The target is a transcriptional regulator of the XRE family, with the sequence: MVFDITQLRKIRKQLDMTQYKMAGELGISQSMVAKIESGSLDPTYSYVKKIEDKIMHLTHREEKEAGEIMSRNIFSVNKNDTVKHAISLMMKNEISQVIVLDRDNVLGLVSESSLLGVDVDKINNRKCFEIMTESPPIIDKHAKLEMIVQLLKFYPILIVKESGKLAGVITKADVIRCLK

The starting design is a 73-residue minibinder, with the sequence: DVEPAMRFASRMIKKAETASQFYSVLSMLPDSFSPEEKKAFYDLLRHPIDSDDFSPEFKEVMQDFLDRELRNQ

Computed backbone of the complex, before any changes:
Amino acid sequence: MVFDITQLRKIRKQLDMTQYKMAGELGISQSMVAKIESGSLDPTYSYVKKIEDKIMHLTHREEKEAGEIMSRNIFSVNKNDTVKHAISLMMKNEISQVIVLDRDNVLGLVSESSLLGVDVDKINNRKCFEIMTESPPIIDKHAKLEMIVQLLKFYPILIVKESGKLAGVITKADVIRCLK
Amino acid sequence: DVEPAMRFASRMIKKAETASQFYSVLSMLPDSFSPEEKKAFYDLLRHPIDSDDFSPEFKEVMQDFLDRELRNQ
Repeated sequence: MVFDITQLRKIRKQLDMTQYKMAGELGISQSMVAKIESGSLDPTYSYVKKIEDKIMHLTHREEKEAGEIMSRNIFSVNKNDTVKHAISLMMKNEISQVIVLDRDNVLGLVSESSLLGVDVDKINNRKCFEIMTESPPIIDKHAKLEMIVQLLKFYPILIVKESGKLAGVITKADVIRCLK
Repeated sequence: DVEPAMRFASRMIKKAETASQFYSVLSMLPDSFSPEEKKAFYDLLRHPIDSDDFSPEFKEVMQDFLDRELRNQ
């Protein structure tokens, strides 16, 4: 979340804080919080910057983590499963990609795009490892929303591991659902 | 189930840009479709695919497929 000092009231209410509590966290008076929120204060740039930095630090403590955002409903295939099996799983569950595993190791991803690249004569005879793309990024369950959003700009899905074990996945839809 | 397979096929056909990709989508459909399911899919392709979402080359491929399937019925 990018903070602007004019949004102090919104941020305070999102954090479920009174003006008094917020004042304590910022190291300023409650009357100063009220003046900032009403727009009746004309502060110097350096003062505004100090408050913005404190709010940014405070909101990072409340930022959601991968473990809270992820979906635990993981759709996967084994590397030696047929492409036909992966397609069936995608159809049945109405999903656009599946993860390719070798035991507990994430090897890659079979997606609608990778399926379109497979020769028509061979689609039903190929194994998932033959057509998969590289593994999505693997992140820890404590990874913060900021990092997750940055990664999702470049990857359609992220893998969440907890203690070396596959724990979940994150898509843009999961982030949207979580922040509603 | 016919509905999930039809939605999958529709989504994939919209992404297809070449004749080869169109035939790849067709080969992904379950072999076990009932006659009713096959008819529903062919009816989807049989009616005008007249939209800006499809290239002239792709429309030709769809028409050729329908012509072939009618001949084989």

The site is largely helical. It offers hydrophobic side chains from target Ile87, Met90, Met91, Leu115, Leu116, Val118, Val120 and Ile123, alongside the charged Lys84, Glu94 and Glu112. All structures and effects described here are computed predictions, not measurements.

On the first helix of the starting binder, Phe8 lies against target Ile87, Met90 and Met91, and Met12 against Glu112 and Leu116. Binder Arg7 forms a salt bridge with target Glu94, while Arg11 and Lys15 pair with Glu112. On the second helix, Met28 meets target Ile87, Leu115 and Ile123. Each candidate is made from, and compared with, the best design so far, called the reference.

The first candidate changes binder Lys15 to Pro, which would seem to leave predicted affinity for the target far lower. The lysine pairs with target Glu112 and rests against Leu116, whereas the proline variant cannot be placed reliably on the target. Proline removes the charge and lacks the backbone NH needed for helical hydrogen bonding, so it may also distort the first helix. The starting design remains the reference.

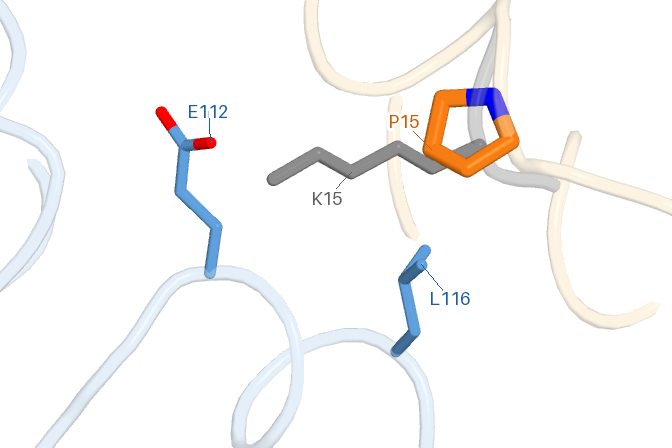
Binder Lys15 to Pro beside target Glu112 and Leu116, with the old side chain in gray, the new one in orange and target residues in blue. The close-ups each come from a single predicted structure, whose polar contacts are dashed; the text counts only contacts that most of the models share.

When Arg7 to Gln, Arg11 to His and Tyr23 to Gln are combined in the binder, predicted binding goes down. The arginines form salt bridges with target Glu94 and Glu112, while the tyrosine only grazes Val120. The variant's position is uncertain. Neutral glutamine and mostly uncharged histidine plausibly give up the attraction to the glutamates, but the mutations cannot be judged separately. None is kept.

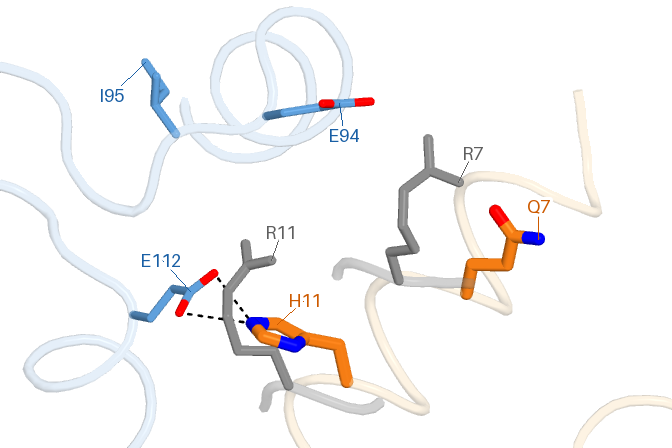
Binder Arg7 to Gln and Arg11 to His, with target Glu94, Ile95 and Glu112.

Ala5 to Ser in the binder, compared with the reference, produces about equivalent modelled binding. Either side chain makes only marginal contact with target Met91 from the first helix. Binder Pro30 loses its packing against that methionine, at no evident cost. A small hydroxyl appears tolerable here, and the alanine stays.

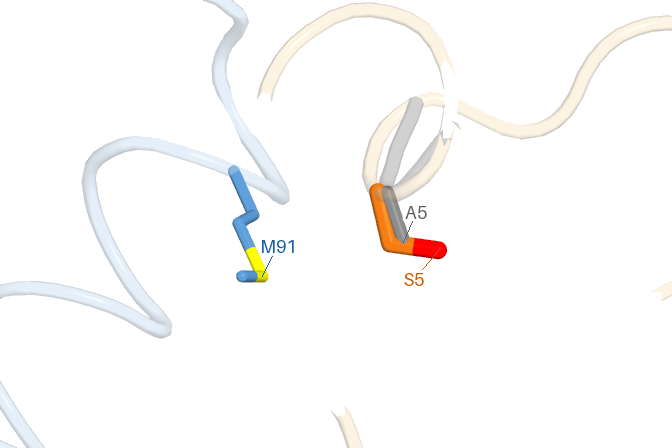
Binder Ala5 to Ser, with target Met91.

Met28 to Leu probably leaves the binder holding the target more tightly, according to the prediction. Leucine contacts the same target residues as methionine: Ile87, Leu115 and Ile123. Elsewhere, binder Phe8 gains contact with target Glu112, and binder Phe33 replaces Pro30 against target Met91. The branched, less flexible leucine may fit this aliphatic patch better and allow the surrounding interface to settle. This candidate becomes the reference.

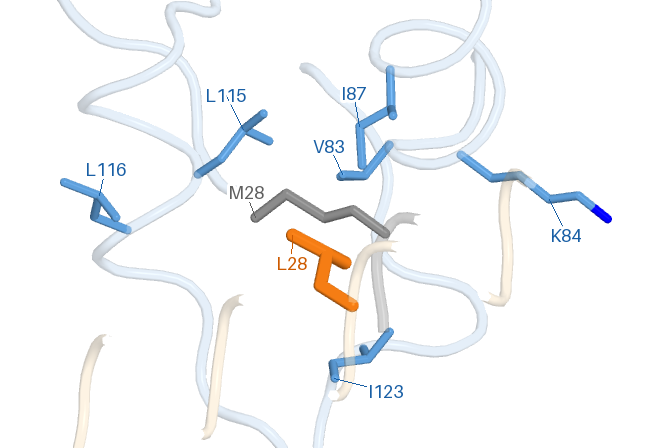
Binder Met28 to Leu among target residues including Ile87, Leu115 and Ile123.

One would expect the Ser27 to Asn variant to bind the target about as tightly as the reference. Serine, on the second helix, merely brushes target Val120 and Ile123. Asparagine packs against Val120, but binder Tyr23 loses its contact with that valine, so the gain and loss may cancel. Ser27 is retained.

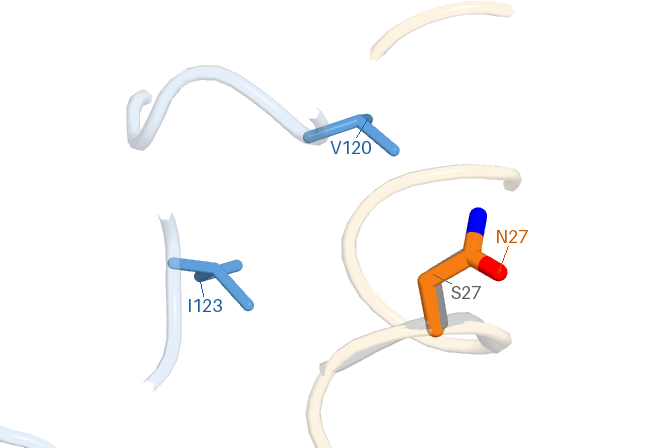
Binder Ser27 to Asn, with target Val120 and Ile123.

Changing binder Met12 to Leu would seem to leave computed affinity where it was. In the reference, this first-helix methionine touches target Glu112, Leu115 and Leu116. The shorter leucine no longer reaches Leu116 but keeps the other contacts, which apparently suffice. The reference is unchanged.

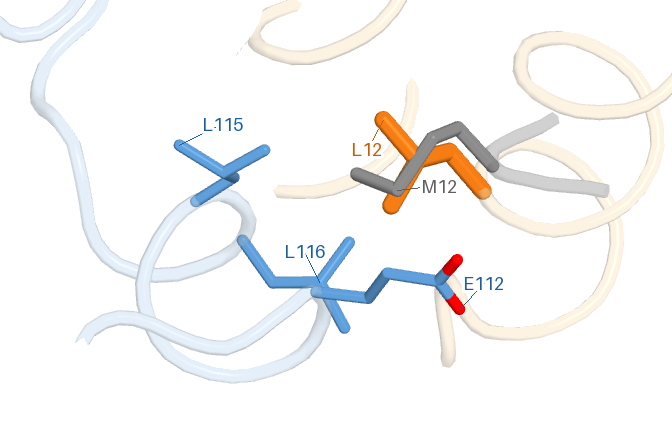
Binder Met12 to Leu, with target Glu112, Leu115 and Leu116.

With Phe8 to His, Lys15 to Glu and Phe33 to Trp together, predicted binding drops sharply. In the reference, binder Phe8 spans target Ile87, Met90, Met91 and Glu112, Lys15 pairs with Glu112, and the loop residue Phe33 leans on Met91. No dependable arrangement emerges for the variant. Histidine could be too polar for the hydrophobic patch, glutamate could repel target Glu112, and tryptophan could crowd the loop. Any of these might contribute, and the set is discarded.

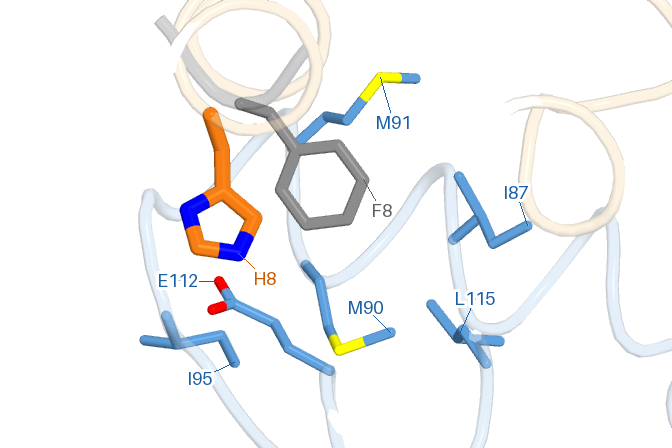
Binder Phe8 to His, laid onto the earlier design's pose, with target residues including Ile87, Met90, Met91 and Glu112.

The combination of Lys15 to Leu, Ser24 to Thr and Ser32 to Val produces tighter modelled binding than the reference. Binder Leu15 gives up the salt bridge but packs against target Glu112 and Leu116. On the second helix, Ser24 hydrogen bonds to the backbone of target Val118, whereas Thr24 rests against Leu116 and Val120. Binder Val32 keeps the serine's contact with target Ile87 and extends to Lys84 and Ser88. Meanwhile, binder Met12 loses touch with target Leu116.

Added nonpolar packing seems to outweigh the lost polar interactions, although no single mutation can be credited. The result does suggest that a positive charge at binder position 15 is dispensable in this setting. All three mutations are carried forward.

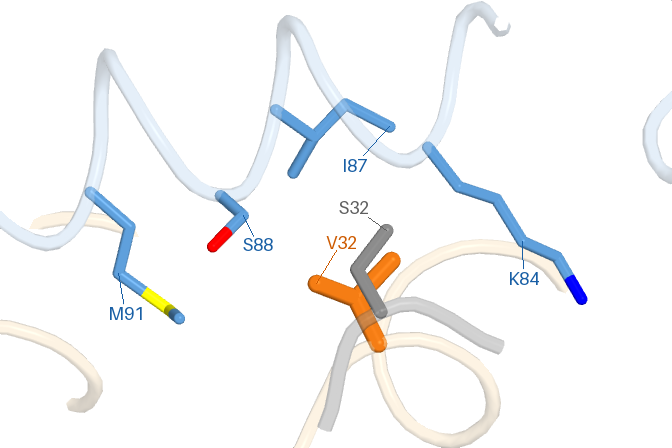
Binder Ser32 to Val, with target Lys84, Ile87, Ser88 and Met91.

Ala5 to Asp probably leaves the binder with a much weaker predicted hold on the target. In the current reference, the alanine sits against target Met91; with aspartate, the complex has no well-defined geometry. Since serine was tolerated in an earlier design, the likely difficulty is the larger, charged carboxylate, which is costly to strip of water beside a methionine. Ala5 is retained.

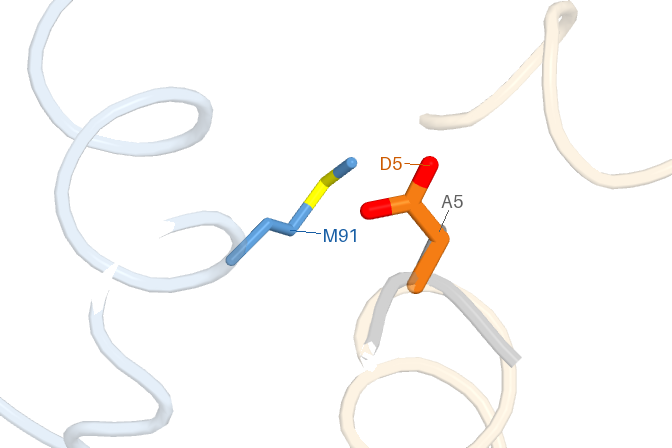
Binder Ala5 to Asp, with target Met91.

A candidate carrying Arg11 to Tyr, Asp31 to Pro and Phe33 to Tyr would be expected to bind far more weakly than the reference. Before mutation, binder Arg11 both packs against and pairs with target Glu112, Asp31 skims Lys84 and Asn124, and Phe33 contacts Met91. The new contacts cannot be assigned with confidence. The lost salt bridge, a proline in the second helix and a hydroxyl near a hydrophobic contact are all possible causes. The reference stands.

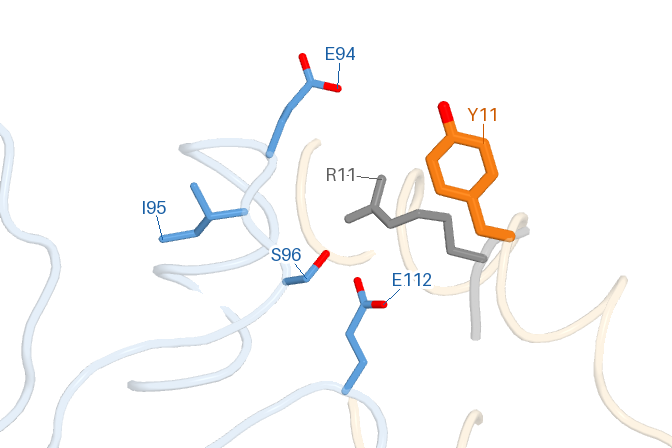
Binder Arg11 to Tyr, laid onto the earlier design's pose, with target Glu94, Ile95, Ser96 and Glu112.

It would seem that binder Asp31 to Lys leaves predicted affinity higher. Aspartate hardly reaches target Lys84 and Asn124, whereas lysine packs against Val120 and Ile123 and makes a backbone hydrogen bond with Lys84. Binder Thr24 loses its own contact with target Val120. The long hydrocarbon stem of lysine probably suits these aliphatic residues better than a short carboxylate does, showing how a charged residue can contribute through packing. This candidate becomes the reference.

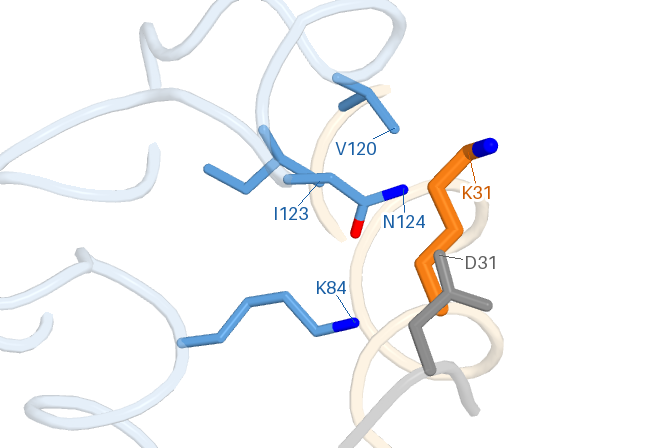
Binder Asp31 to Lys, with target Lys84, Val120, Ile123 and Asn124.

When binder Met12 to Leu is tried on this newer reference, computed binding stays put. Both side chains now contact target Glu112 and Leu115. Together with the earlier result, this suggests that either hydrophobic residue serves at this position. Methionine is kept.

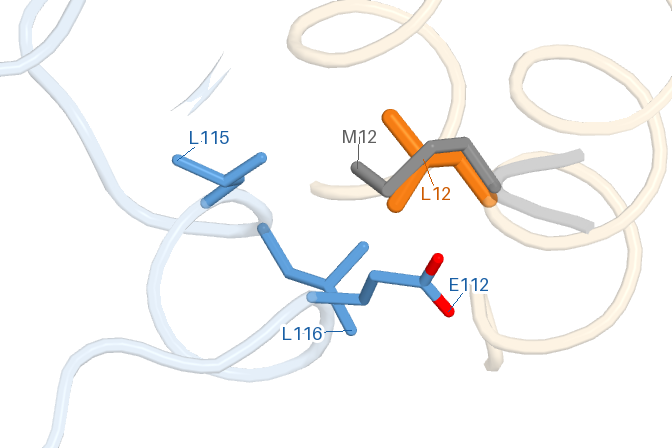
Binder Met12 to Leu in the newer reference, with target Glu112, Leu115 and Leu116.

Ser20 to Glu in the binder produces modelled binding roughly equivalent to the reference. The position lies early in the second helix, and neither side chain makes lasting contact with the target, which probably explains why the added charge matters little. The mutation is not adopted.

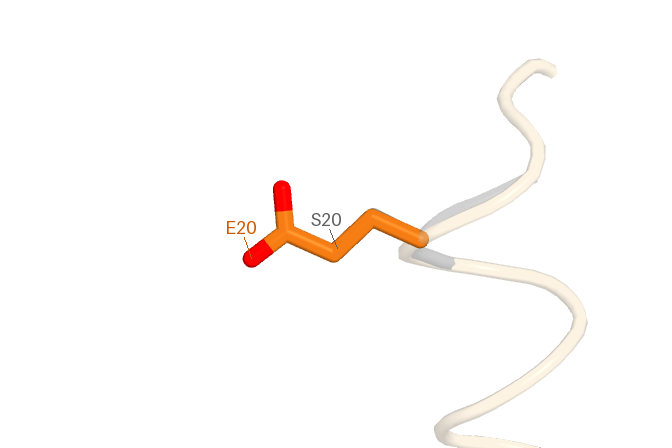
Binder Ser20 to Glu, with no target residue near enough to be drawn.

Ser34 to Thr probably leaves the binder attached just as tightly in the prediction. This loop position follows the second helix and has no consistent contact with the target before or after mutation, so the extra methyl group appears to have nothing to pack against. Serine remains.

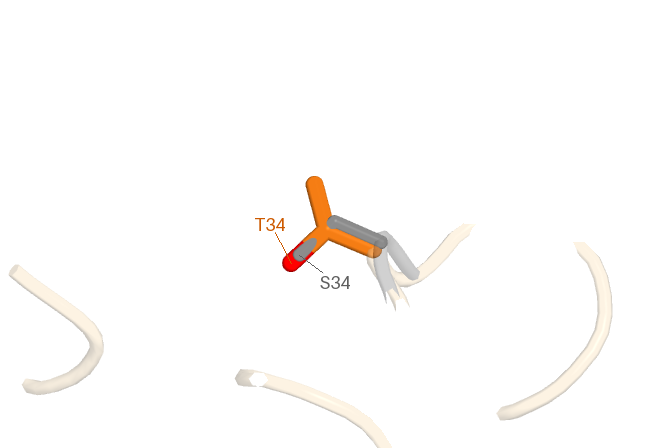
Binder Ser34 to Thr, with no target residue within drawing distance.

One would expect the Gln21 to Glu variant to bind about as tightly as the reference. Both residues lie against target Leu116 from the second helix. Their nearly identical shape presumably preserves the contact, with the terminal charge making little difference. Gln21 is retained.

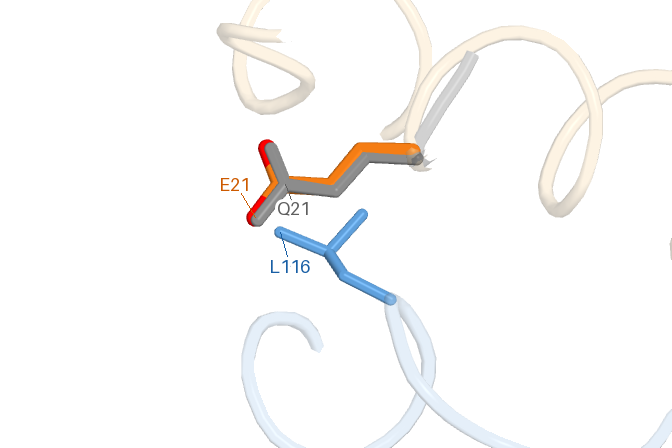
Binder Gln21 to Glu, with target Leu116.

Together, Arg7 to Tyr, Arg11 to Tyr and Leu15 to Val would seem to leave predicted affinity far lower. Binder Tyr7 loses the salt bridge to target Glu94 and finds no stable replacement contact. Binder Tyr11 still lies against target Glu112 but cannot form an ion pair, and the shorter Val15 keeps Leu116 while losing Glu112. Lost charge pairing is a plausible cause, although valine's lower helix propensity may also contribute. These mutations are not kept.

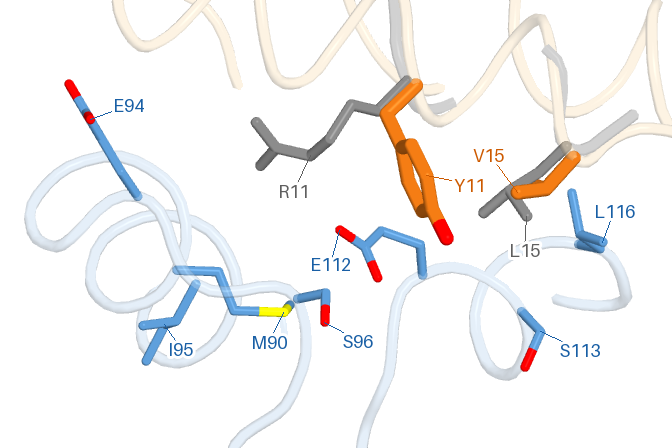
Binder Arg11 to Tyr and Leu15 to Val, with target residues including Glu94, Glu112 and Leu116.

The best design overall carries Lys15 to Leu, Ser24 to Thr, Met28 to Leu, Asp31 to Lys and Ser32 to Val. It is predicted to bind far better than the starting design, with a confidently modelled interface.

Its sequence is: DVEPAMRFASRMIKLAETASQFYTVLSLLPKVFSPEEKKAFYDLLRHPIDSDDFSPEFKEVMQDFLDRELRNQ

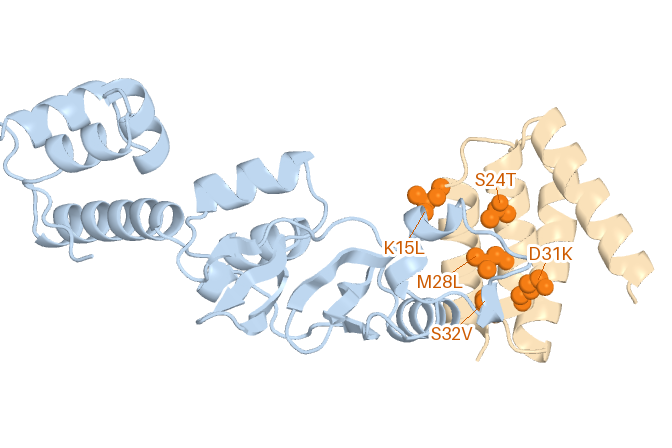
The whole final complex, with the target in pale blue, the binder in pale orange and side chains that differ from the start as orange spheres.

For this target, the predictions favor a broad hydrophobic face supported by positive charges opposite the glutamates. On the binder's first helix, Phe8 covers target Ile87 and Met91, methionine or leucine at position 12 meets Leu115, and Leu15 meets Leu116; each also packs against Glu112. Binder Arg7 and Arg11 pair with target Glu94 and Glu112. Every candidate replacing Arg11, with or without Arg7, fares worse, although neither is changed alone.

On the second helix, the clearest preferences are for Leu28, against target Ile87, Leu115, Val118 and Ile123, and for the long side chain of Lys31, which reaches Val120 and Ile123. Each is supported by a single mutation. Binder Thr24 and Val32 add compact, branched side chains, favored as a group with Leu15, while Phe33 covers target Met91 from the loop. Binder positions 20, 21, 27 and 34 accept the polar replacements tried without benefit. The predictions favor a small, uncharged residue at position 5 and argue against aspartate there or proline at position 15. More tentatively, because the evidence comes from combined mutations, they discourage removing the arginines, making Phe8 polar, or placing an acidic residue opposite target Glu112.